The target is a thioredoxin family protein from Cyanobacteriota: MRIILYSKPGCHLCEGLQEKLEQIQNLKFELEIRDITTRDDWFQAYQYEVPVLFLADRRSKGIEDAGNERPLPRPSPRVTVQQLESTLKKYL

The starting binder is a 116-residue nanobody: QLQLVESGGGLVQAGGSMRLSCAASGTLFGYWVGWHRQAPGKQRELVAKIFGLVTEYDDSVKGRFTISRDNTKNTVYLQMNSLKVEDTAVYYCAAENLNYDDEIYWGQGTQVTVSS

Computed backbone of the complex, before any changes:
């Protein structure tokens, strides 16, 4: 399982969410951080929405996985690590 | 409250093309936005939906229909090519907020009629 976080430099909400995701101990996932300023298509899509979370259920060998990304609800800035973990478990 | 207004429907010959627009009264950030259709005597079914760069299509329209969005205009488009008589339906724009999963906003619908 892989969780994608779309982020940008200077986004305090993005930094806080990333720190909480990194503290989760009872749920196994790979965390991928995507800086939207490095890709124009990401920037155009998400510049007003960051932080944005996606669930990706697998990687294709040798090629980028197409279309198996599912958006997750945006957590409250006040979410605890335990609350975040519980929410993510609903989508596994 | 988010309001959705569809436009672009009408009569078209089979094999033709048509583009539907769905204009929103506010931001579509945080929404799955999509098109559903309801043919006479059938239940409303999902046609296509978009969130950011992610799109999903019903198998019956893959390769023929393309959903896109313009965030500067709060508008979502459905480009329909190679239309078939079976595509005849009322097309509804819908927006579903990821954070409030019990709320779906619907447009009033636009008729698409494909004649042979």
């Amino acid at each position: 399982m892989r969780i994608i976080l779309y982020s940008k430099p200077g986004c305090h909400l993005c930094e806080g969410l990333q720190e909480k995701l990194e503290q989760i101990q009872n749920l196994k996932f790979e965390l991928e951080i995507r800086d939207i300023t490095t890709r124009d298509d990401w920037f155009q899509a998400y510049q007003y929405e960051v932080p944005v979370l996606f669930l990706a259920d697998r990687r294709s060998k040798g090629i980028e996985d197409a279309g198996n990304e599912r958006p997750l609800p945006r957590p409250s800035p006040r979410v605890t690590v335990q609350q975040l973990e519980s929410t993510l478990k609903k989508y596994l | 409250q988010l309001q959705l207004v569809e436009s672009g429907g009408g009569l078209v010959q089979a094999g033709g093309s048509m583009r539907l627009s769905c204009a929103a009264s506010g931001t579509l950030f945080g929404y799955w936005v999509g098109w559903h259709r309801q043919a006479p005597g059938k239940q409303r079914e999902l046609v296509a939906k978009i969130f950011g760069l992610v799109t999903e299509y019903d198998d019956s329209v893959k390769g023929r229909f393309t959903i896109s969005r313009d965030n500067t205009k709060n508008t979502v488009y459905l480009q329909m090519n190679s239309l078939k008589v079976e595509d005849t339906a009322v097309y509804y724009c819908a927006a579903e907020n990821l954070n409030y999963d019990d709320e779906i906003y619907w447009g009033q619908g636009t008729q698409v009629t494909v004649s042979s």

The site spans the target's helical Asp41–Glu49 region, strand residues Val52, Phe54, Glu69 and Pro71, and the Leu72–Arg74 loop. All three binding loops (CDRs) of the nanobody reach it. Numbering is sequential along each chain and follows no antibody scheme. All structures and outcomes are computed predictions, without experimental confirmation.

## Trial 1: Phe51→Tyr and Leu53→Tyr

In CDR2, Phe51 rests on target Phe54 and Pro71, while Leu53 sits against target Asp41, Trp42, Ala45 and Tyr46. Should both become tyrosine, the target is predicted to be held far more weakly. No reliable pose emerges. Added bulk or poorly accommodated hydroxyls may be responsible.

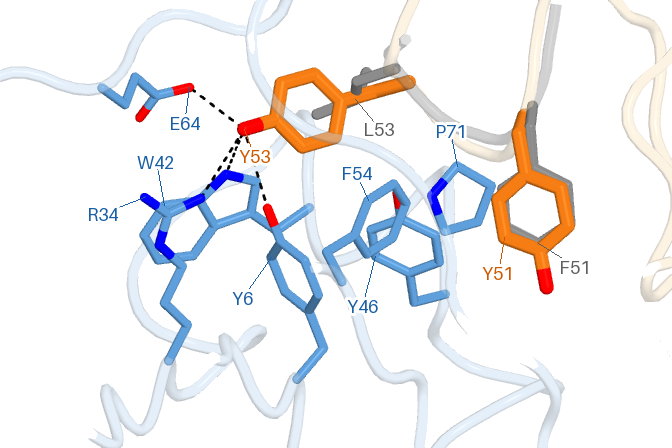
Phe51→Tyr and Leu53→Tyr, with old side chains gray, new ones orange, and target residues including Trp42, Tyr46, Phe54 and Pro71 blue. Dashes in these pictures mark polar contacts in a single prediction; a bond that most other predictions lack is treated as absent in the text.

## Trial 2: Phe51→Val and Gly52→Trp

These edits replace the ring lying on target Phe54 and Pro71, and a glycine grazing target Ala45 and Tyr46. With the current lead as the baseline, they sharply lower predicted affinity. The binder's placement becomes uncertain. Valine may leave a gap, and tryptophan may lack room.

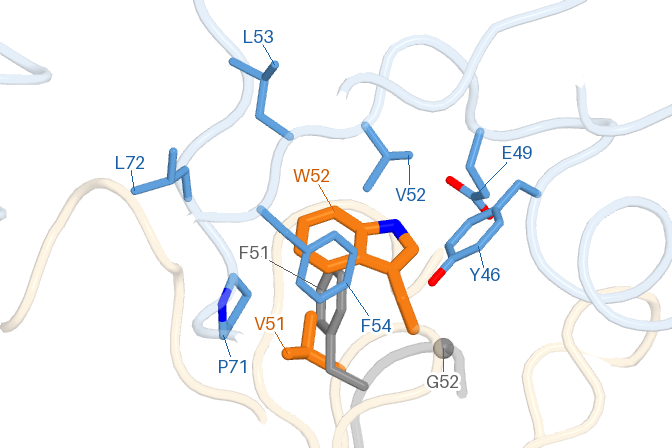
Phe51→Val and Gly52→Trp near target Tyr46, Val52, Phe54 and Pro71.

## Trial 3: Val33→Leu and Leu98→Ile

Val33 in CDR1 has no lasting target contact, and Leu98 in CDR3 leans on target Pro71. The variant's modelled engagement with the target intensifies, and both edits carry forward. Leu33 remains out of steady contact, while Ile98 only brushes target Leu72, Pro73 and Arg74, so these contacts do not explain the gain.

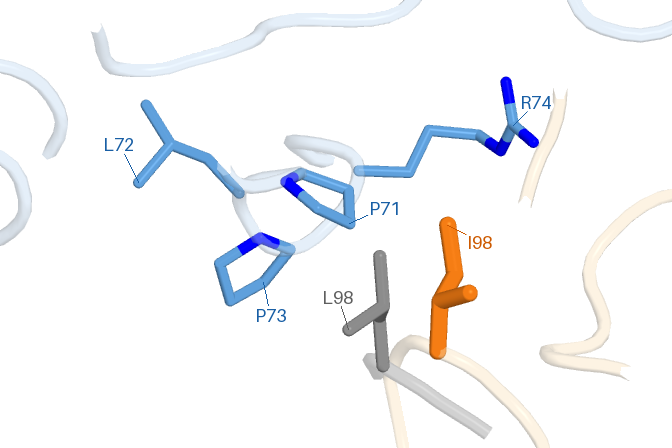
Leu98→Ile beside target Pro71, Leu72, Pro73 and Arg74.

## Trial 4: Phe51→Met and Asn99→Arg

In the current lead, Phe51 meets target Glu49, Val52, Phe54 and Pro71. Asn99 in CDR3 touches target Pro73 and Arg74, hydrogen-bonding to the latter's backbone. After these edits, the binder is expected to show a large loss in affinity. No dependable pose is found. Methionine may miss the ring's flat packing, and arginine may repel target Arg74.

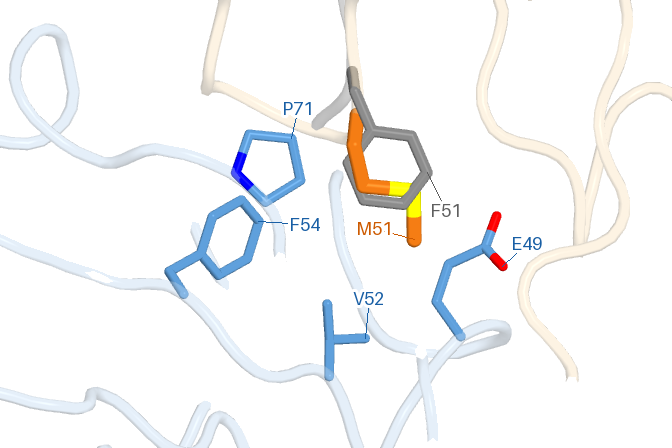
Phe51→Met among target Glu49, Val52, Phe54 and Pro71.

## Trial 5: Phe51→Lys and Leu53→Phe

Binder Phe51 covers the patch around target Phe54, and Leu53 lies against target Asp41, Ala45 and Tyr46. Should these edits be adopted, the predicted hold will be much weaker. The pose is unresolved. Plausible costs are a charge on a largely nonpolar patch and an oversized ring at position 53.

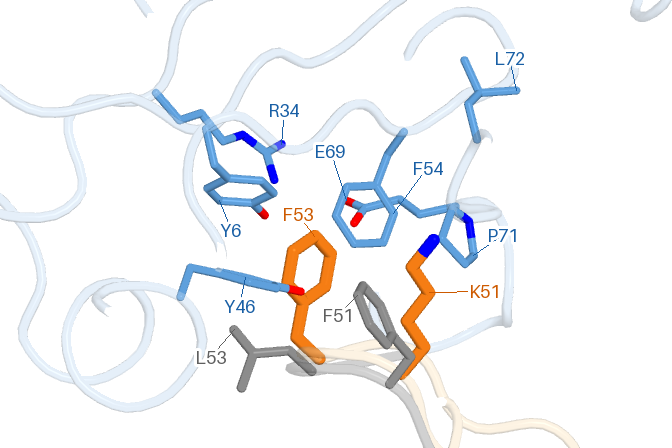
Phe51→Lys and Leu53→Phe, laid onto the earlier pose, near target Tyr46, Phe54 and Pro71.

## Trial 6: Gly30→Lys

Gly30 in CDR1 makes a backbone hydrogen bond to target Glu49. Against the current lead, lysine greatly lowers computed affinity. Lys30 finds no stable contact, and binder Phe51 loses target Glu49 and Val52. Binder Phe29 trades target Tyr48 for Arg74, and Ile98 gains target Pro71. Glycine probably permits a close approach or loop shape that lysine cannot.

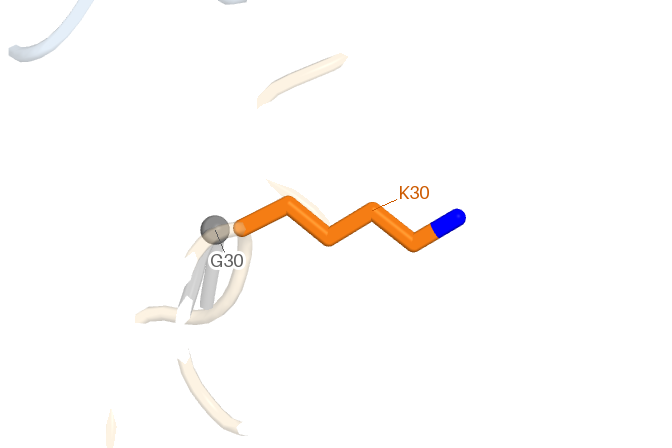
Gly30→Lys, with the old binder laid onto the new pose and no target residue near enough to draw.

## Trial 7: Gly52→Asp and Asn99→Asp

Binder Gly52 skims target Ala45 and Tyr46, while Asn99 bonds to the backbone of target Arg74. The double aspartate's predicted engagement fades steeply, and no convincing pose remains. Asp52 may crowd a helical region that already carries acidic residues, and Asp99 lacks asparagine's side-chain hydrogen-bond donor.

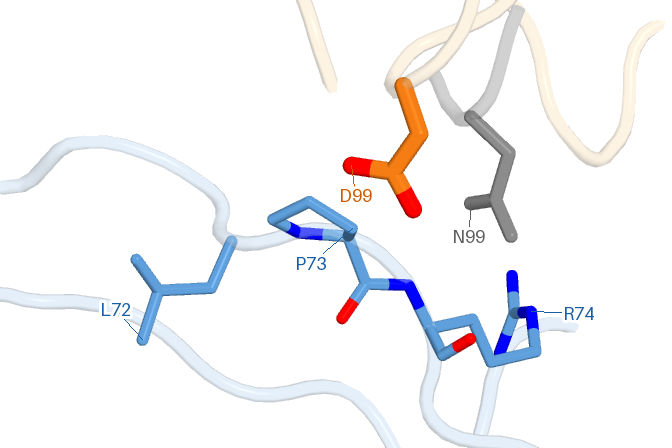
Asn99→Asp, laid onto the earlier pose, beside target Leu72, Pro73 and Arg74.

## Trial 8: Phe51→Tyr and Asn99→Arg

Binder Phe51 spans target Glu49, Val52, Phe54 and Pro71, and Asn99 meets target Pro73 and Arg74. After these edits, the binder shows a loss in predicted affinity. Tyr51 keeps only target Phe54 and Pro71, and Arg99 only Pro73. Binder Gly30 loses its hydrogen bond, Phe29 moves from target Tyr48 to Arg74, and Ile98 gains both target prolines, 71 and 73. The loss is milder than in trial 4, which shares Arg99, suggesting that a ring suits position 51 better than methionine.

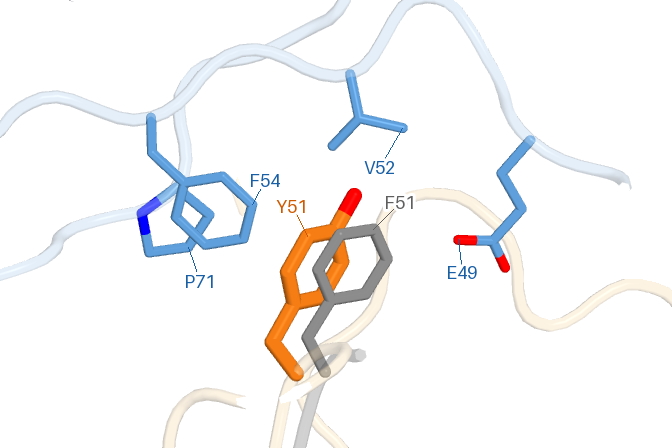
Phe51→Tyr among target Glu49, Val52, Phe54 and Pro71.

## Trial 9: Phe29→Asn

Phe29 in CDR1 lies against target Tyr48 and Glu49. Should asparagine be adopted, the target is expected to be held about equally tightly, so the current lead stays. Asn29 still touches target Tyr48 and hydrogen-bonds to its backbone, which may offset the lost ring.

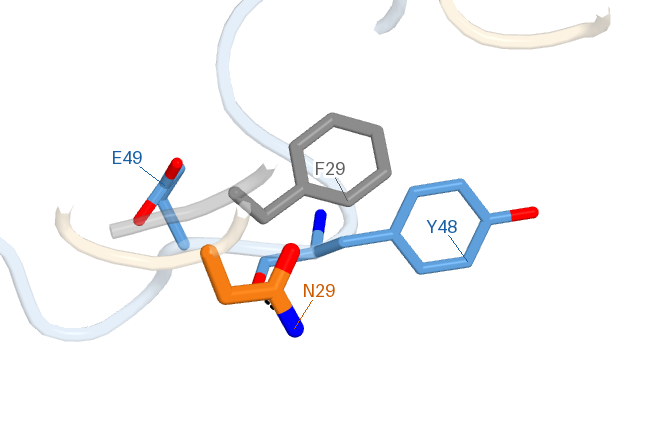
Phe29→Asn beside target Tyr48 and Glu49.

## Trial 10: Leu53→Trp

Binder Leu53 nestles against target Asp41, Ala45 and Tyr46, with a backbone hydrogen bond to Tyr46. Relative to the current lead, tryptophan lowers predicted affinity severely. The complex has no trustworthy pose, probably because the double ring is too large for this spot.

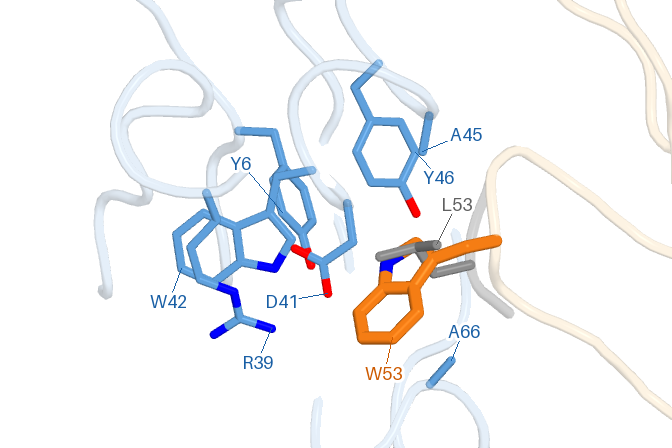
Leu53→Trp near target Asp41, Trp42, Ala45 and Tyr46.

## Trial 11: Asn99→Trp

Binder Asn99 both touches and hydrogen-bonds to the target's Pro73–Arg74 stretch. The tryptophan variant's modelled engagement fades. Trp99 touches both residues but loses the bond, suggesting that extra surface does not replace this polar link.

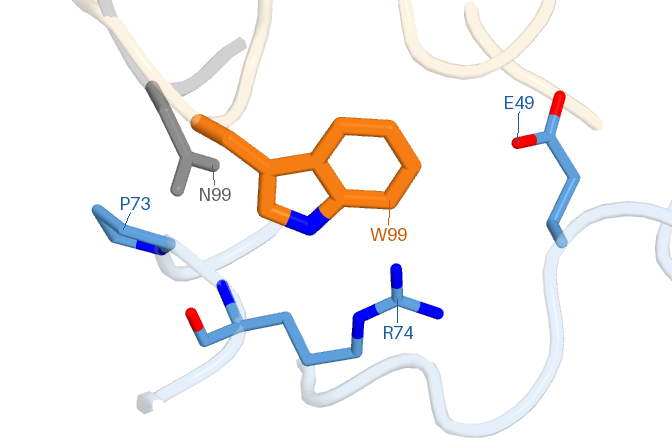
Asn99→Trp near target Glu49, Pro73 and Arg74.

## Trial 12: Leu53→Val

This edit shortens the side chain facing target Asp41, Ala45 and Tyr46. Afterward, the binder shows a large loss in computed affinity. Val53 keeps the backbone bond and touches target Asp41, Trp42 and Tyr46, but no longer Ala45. Together with the tryptophan result, this suggests that leucine's particular reach and shape matter.

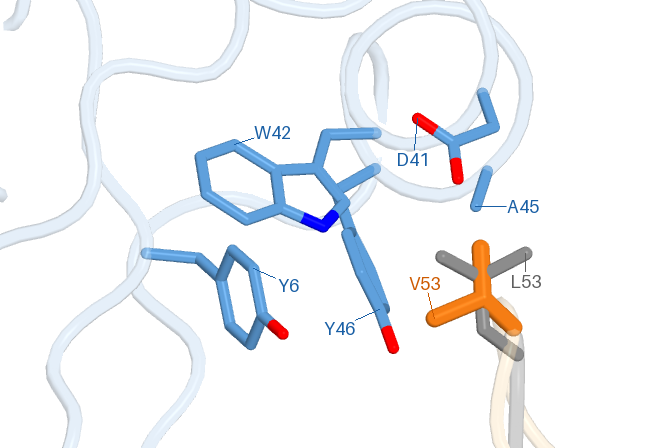
Leu53→Val near target Asp41, Trp42, Ala45 and Tyr46.

## Trial 13: Trp32→Phe and Phe51→Arg

Trp32 in CDR1 shares target Pro71 with binder Phe51. Should both edits be adopted, the target is predicted to be held far more weakly. Phe32 retains target Pro71, and Arg51 forms a salt bridge with target Glu49 while keeping Phe54 and Pro71. However, Arg51 loses target Val52, and binder Asn99 stops packing against target Arg74. The salt bridge apparently cannot repay the lost aromatic packing, though either edit could be responsible.

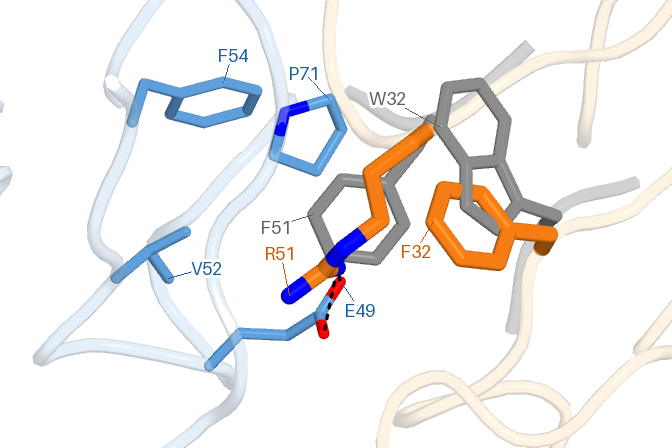
Trp32→Phe and Phe51→Arg near target Glu49, Val52, Phe54 and Pro71.

## Trial 14: Phe29→Val

This edit removes the binder ring beside target Tyr48 and Glu49. With the current lead as the baseline, it raises predicted affinity and is kept. Val29 touches the same residues, so a compact nonpolar side chain may simply fit more comfortably.

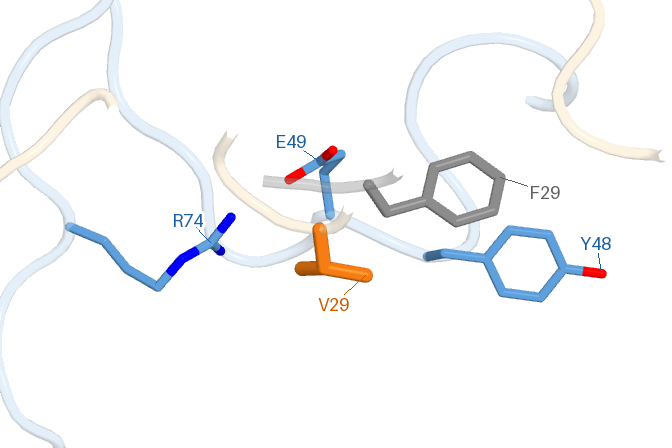
Phe29→Val near target Tyr48, Glu49 and Arg74.

## Trial 15: Leu28→Thr and Asp101→Pro

Leu28 in CDR1 just grazes target Glu49, and Asp101 in CDR3 has no persistent contact. The variant's predicted engagement intensifies, and both edits join the current lead. Contacts are unchanged and offer no explanation. Proline might stiffen CDR3, but neither edit is tested alone.

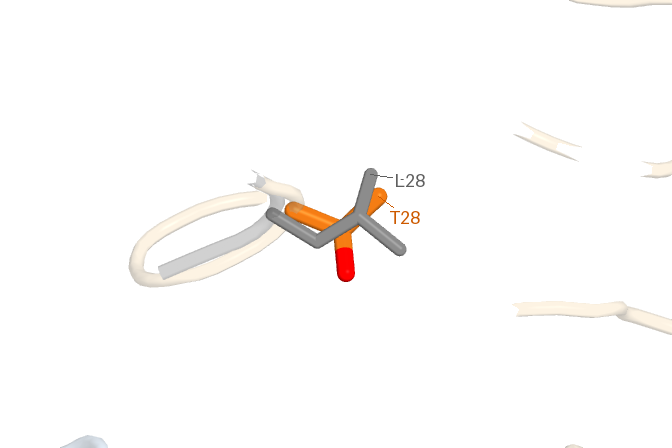
Leu28→Thr, with no target residue close enough to draw.

## Trial 16: Gly52→His and Leu53→Thr

Both binder residues face target Ala45 and Tyr46, glycine only lightly. After these edits, the binder is expected to lose much of its affinity. Its position cannot be settled. Histidine may crowd the helix, while threonine may fall short as valine seems to.

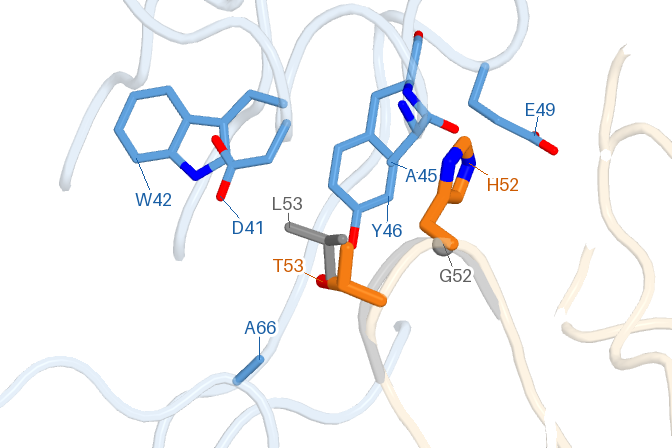
Gly52→His and Leu53→Thr, laid onto the earlier pose, near target Asp41, Trp42, Ala45 and Tyr46.

## Trial 17: Thr55→Pro and Tyr100→Asp

Neither Thr55 in CDR2 nor Tyr100 in CDR3 touches the target consistently. Should these edits be adopted, the modelled hold will be far weaker. The pose shifts, with Pro55 brushing target Lys28 and Asp100 still lacking steady contact. Either edit may reshape a loop that carries interface residues.

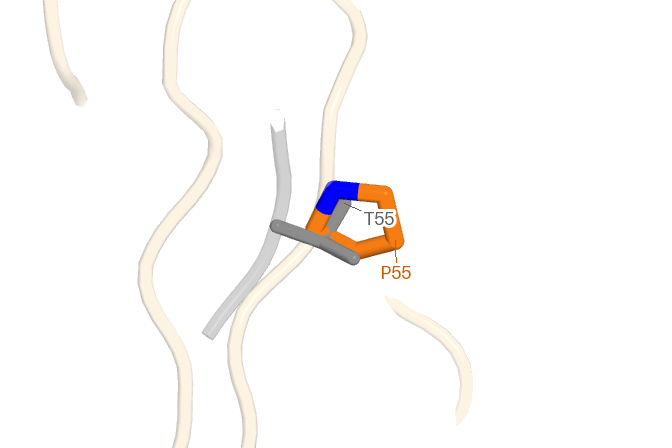
Thr55→Pro, with the old binder laid onto the new pose and no target residue near enough to draw.

## The resulting design

The best design comes from trial 15 and carries Leu28→Thr, Phe29→Val, Val33→Leu, Leu98→Ile and Asp101→Pro: QLQLVESGGGLVQAGGSMRLSCAASGTTVGYWLGWHRQAPGKQRELVAKIFGLVTEYDDSVKGRFTISRDNTKNTVYLQMNSLKVEDTAVYYCAAENINYPDEIYWGQGTQVTVSS

Its predicted binding is far better than the starting binder's, and its interface is modelled with confidence.

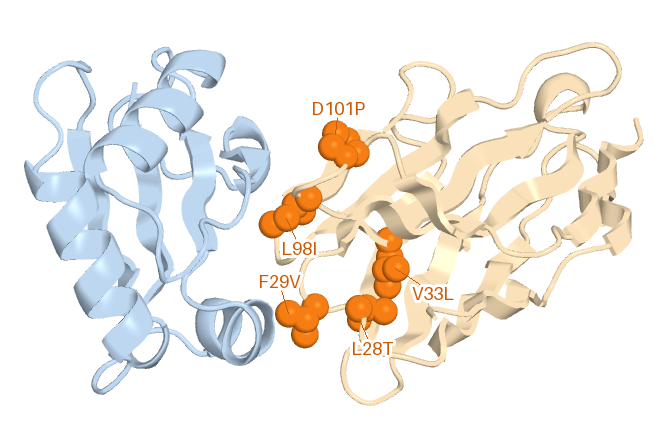
The final complex, with the target pale blue, the binder pale orange and side chains that differ from the start as orange spheres.

## What this target wants

The predictions favor an intact CDR2 core: aromatic Phe51 against target Glu49, Val52, Phe54 and Pro71, a small Gly52, and Leu53 against target Asp41, Ala45 and Tyr46. The evidence is clearest for Leu53, where both larger and smaller replacements fare badly alone. Positions 51 and 52 change only in paired edits.

Around this core, they favor binder Gly30 for its backbone bond to target Glu49, Asn99 for its bond to the backbone of target Arg74, and a compact Val29 beside target Tyr48. In the final model, binder Trp32 and Ile98 cover target Pro71, Val54 meets target Phe54 and Glu69, and framework Asn71 bonds to the backbone of target Gln44.

They disfavor charge or extra bulk at binder positions 51 to 53, lysine at 30, and trading the hydrogen bond at 99 for size. The predicted gains come from the interface's edges and from edits involving residues with little contact, although such positions can also upset the pose.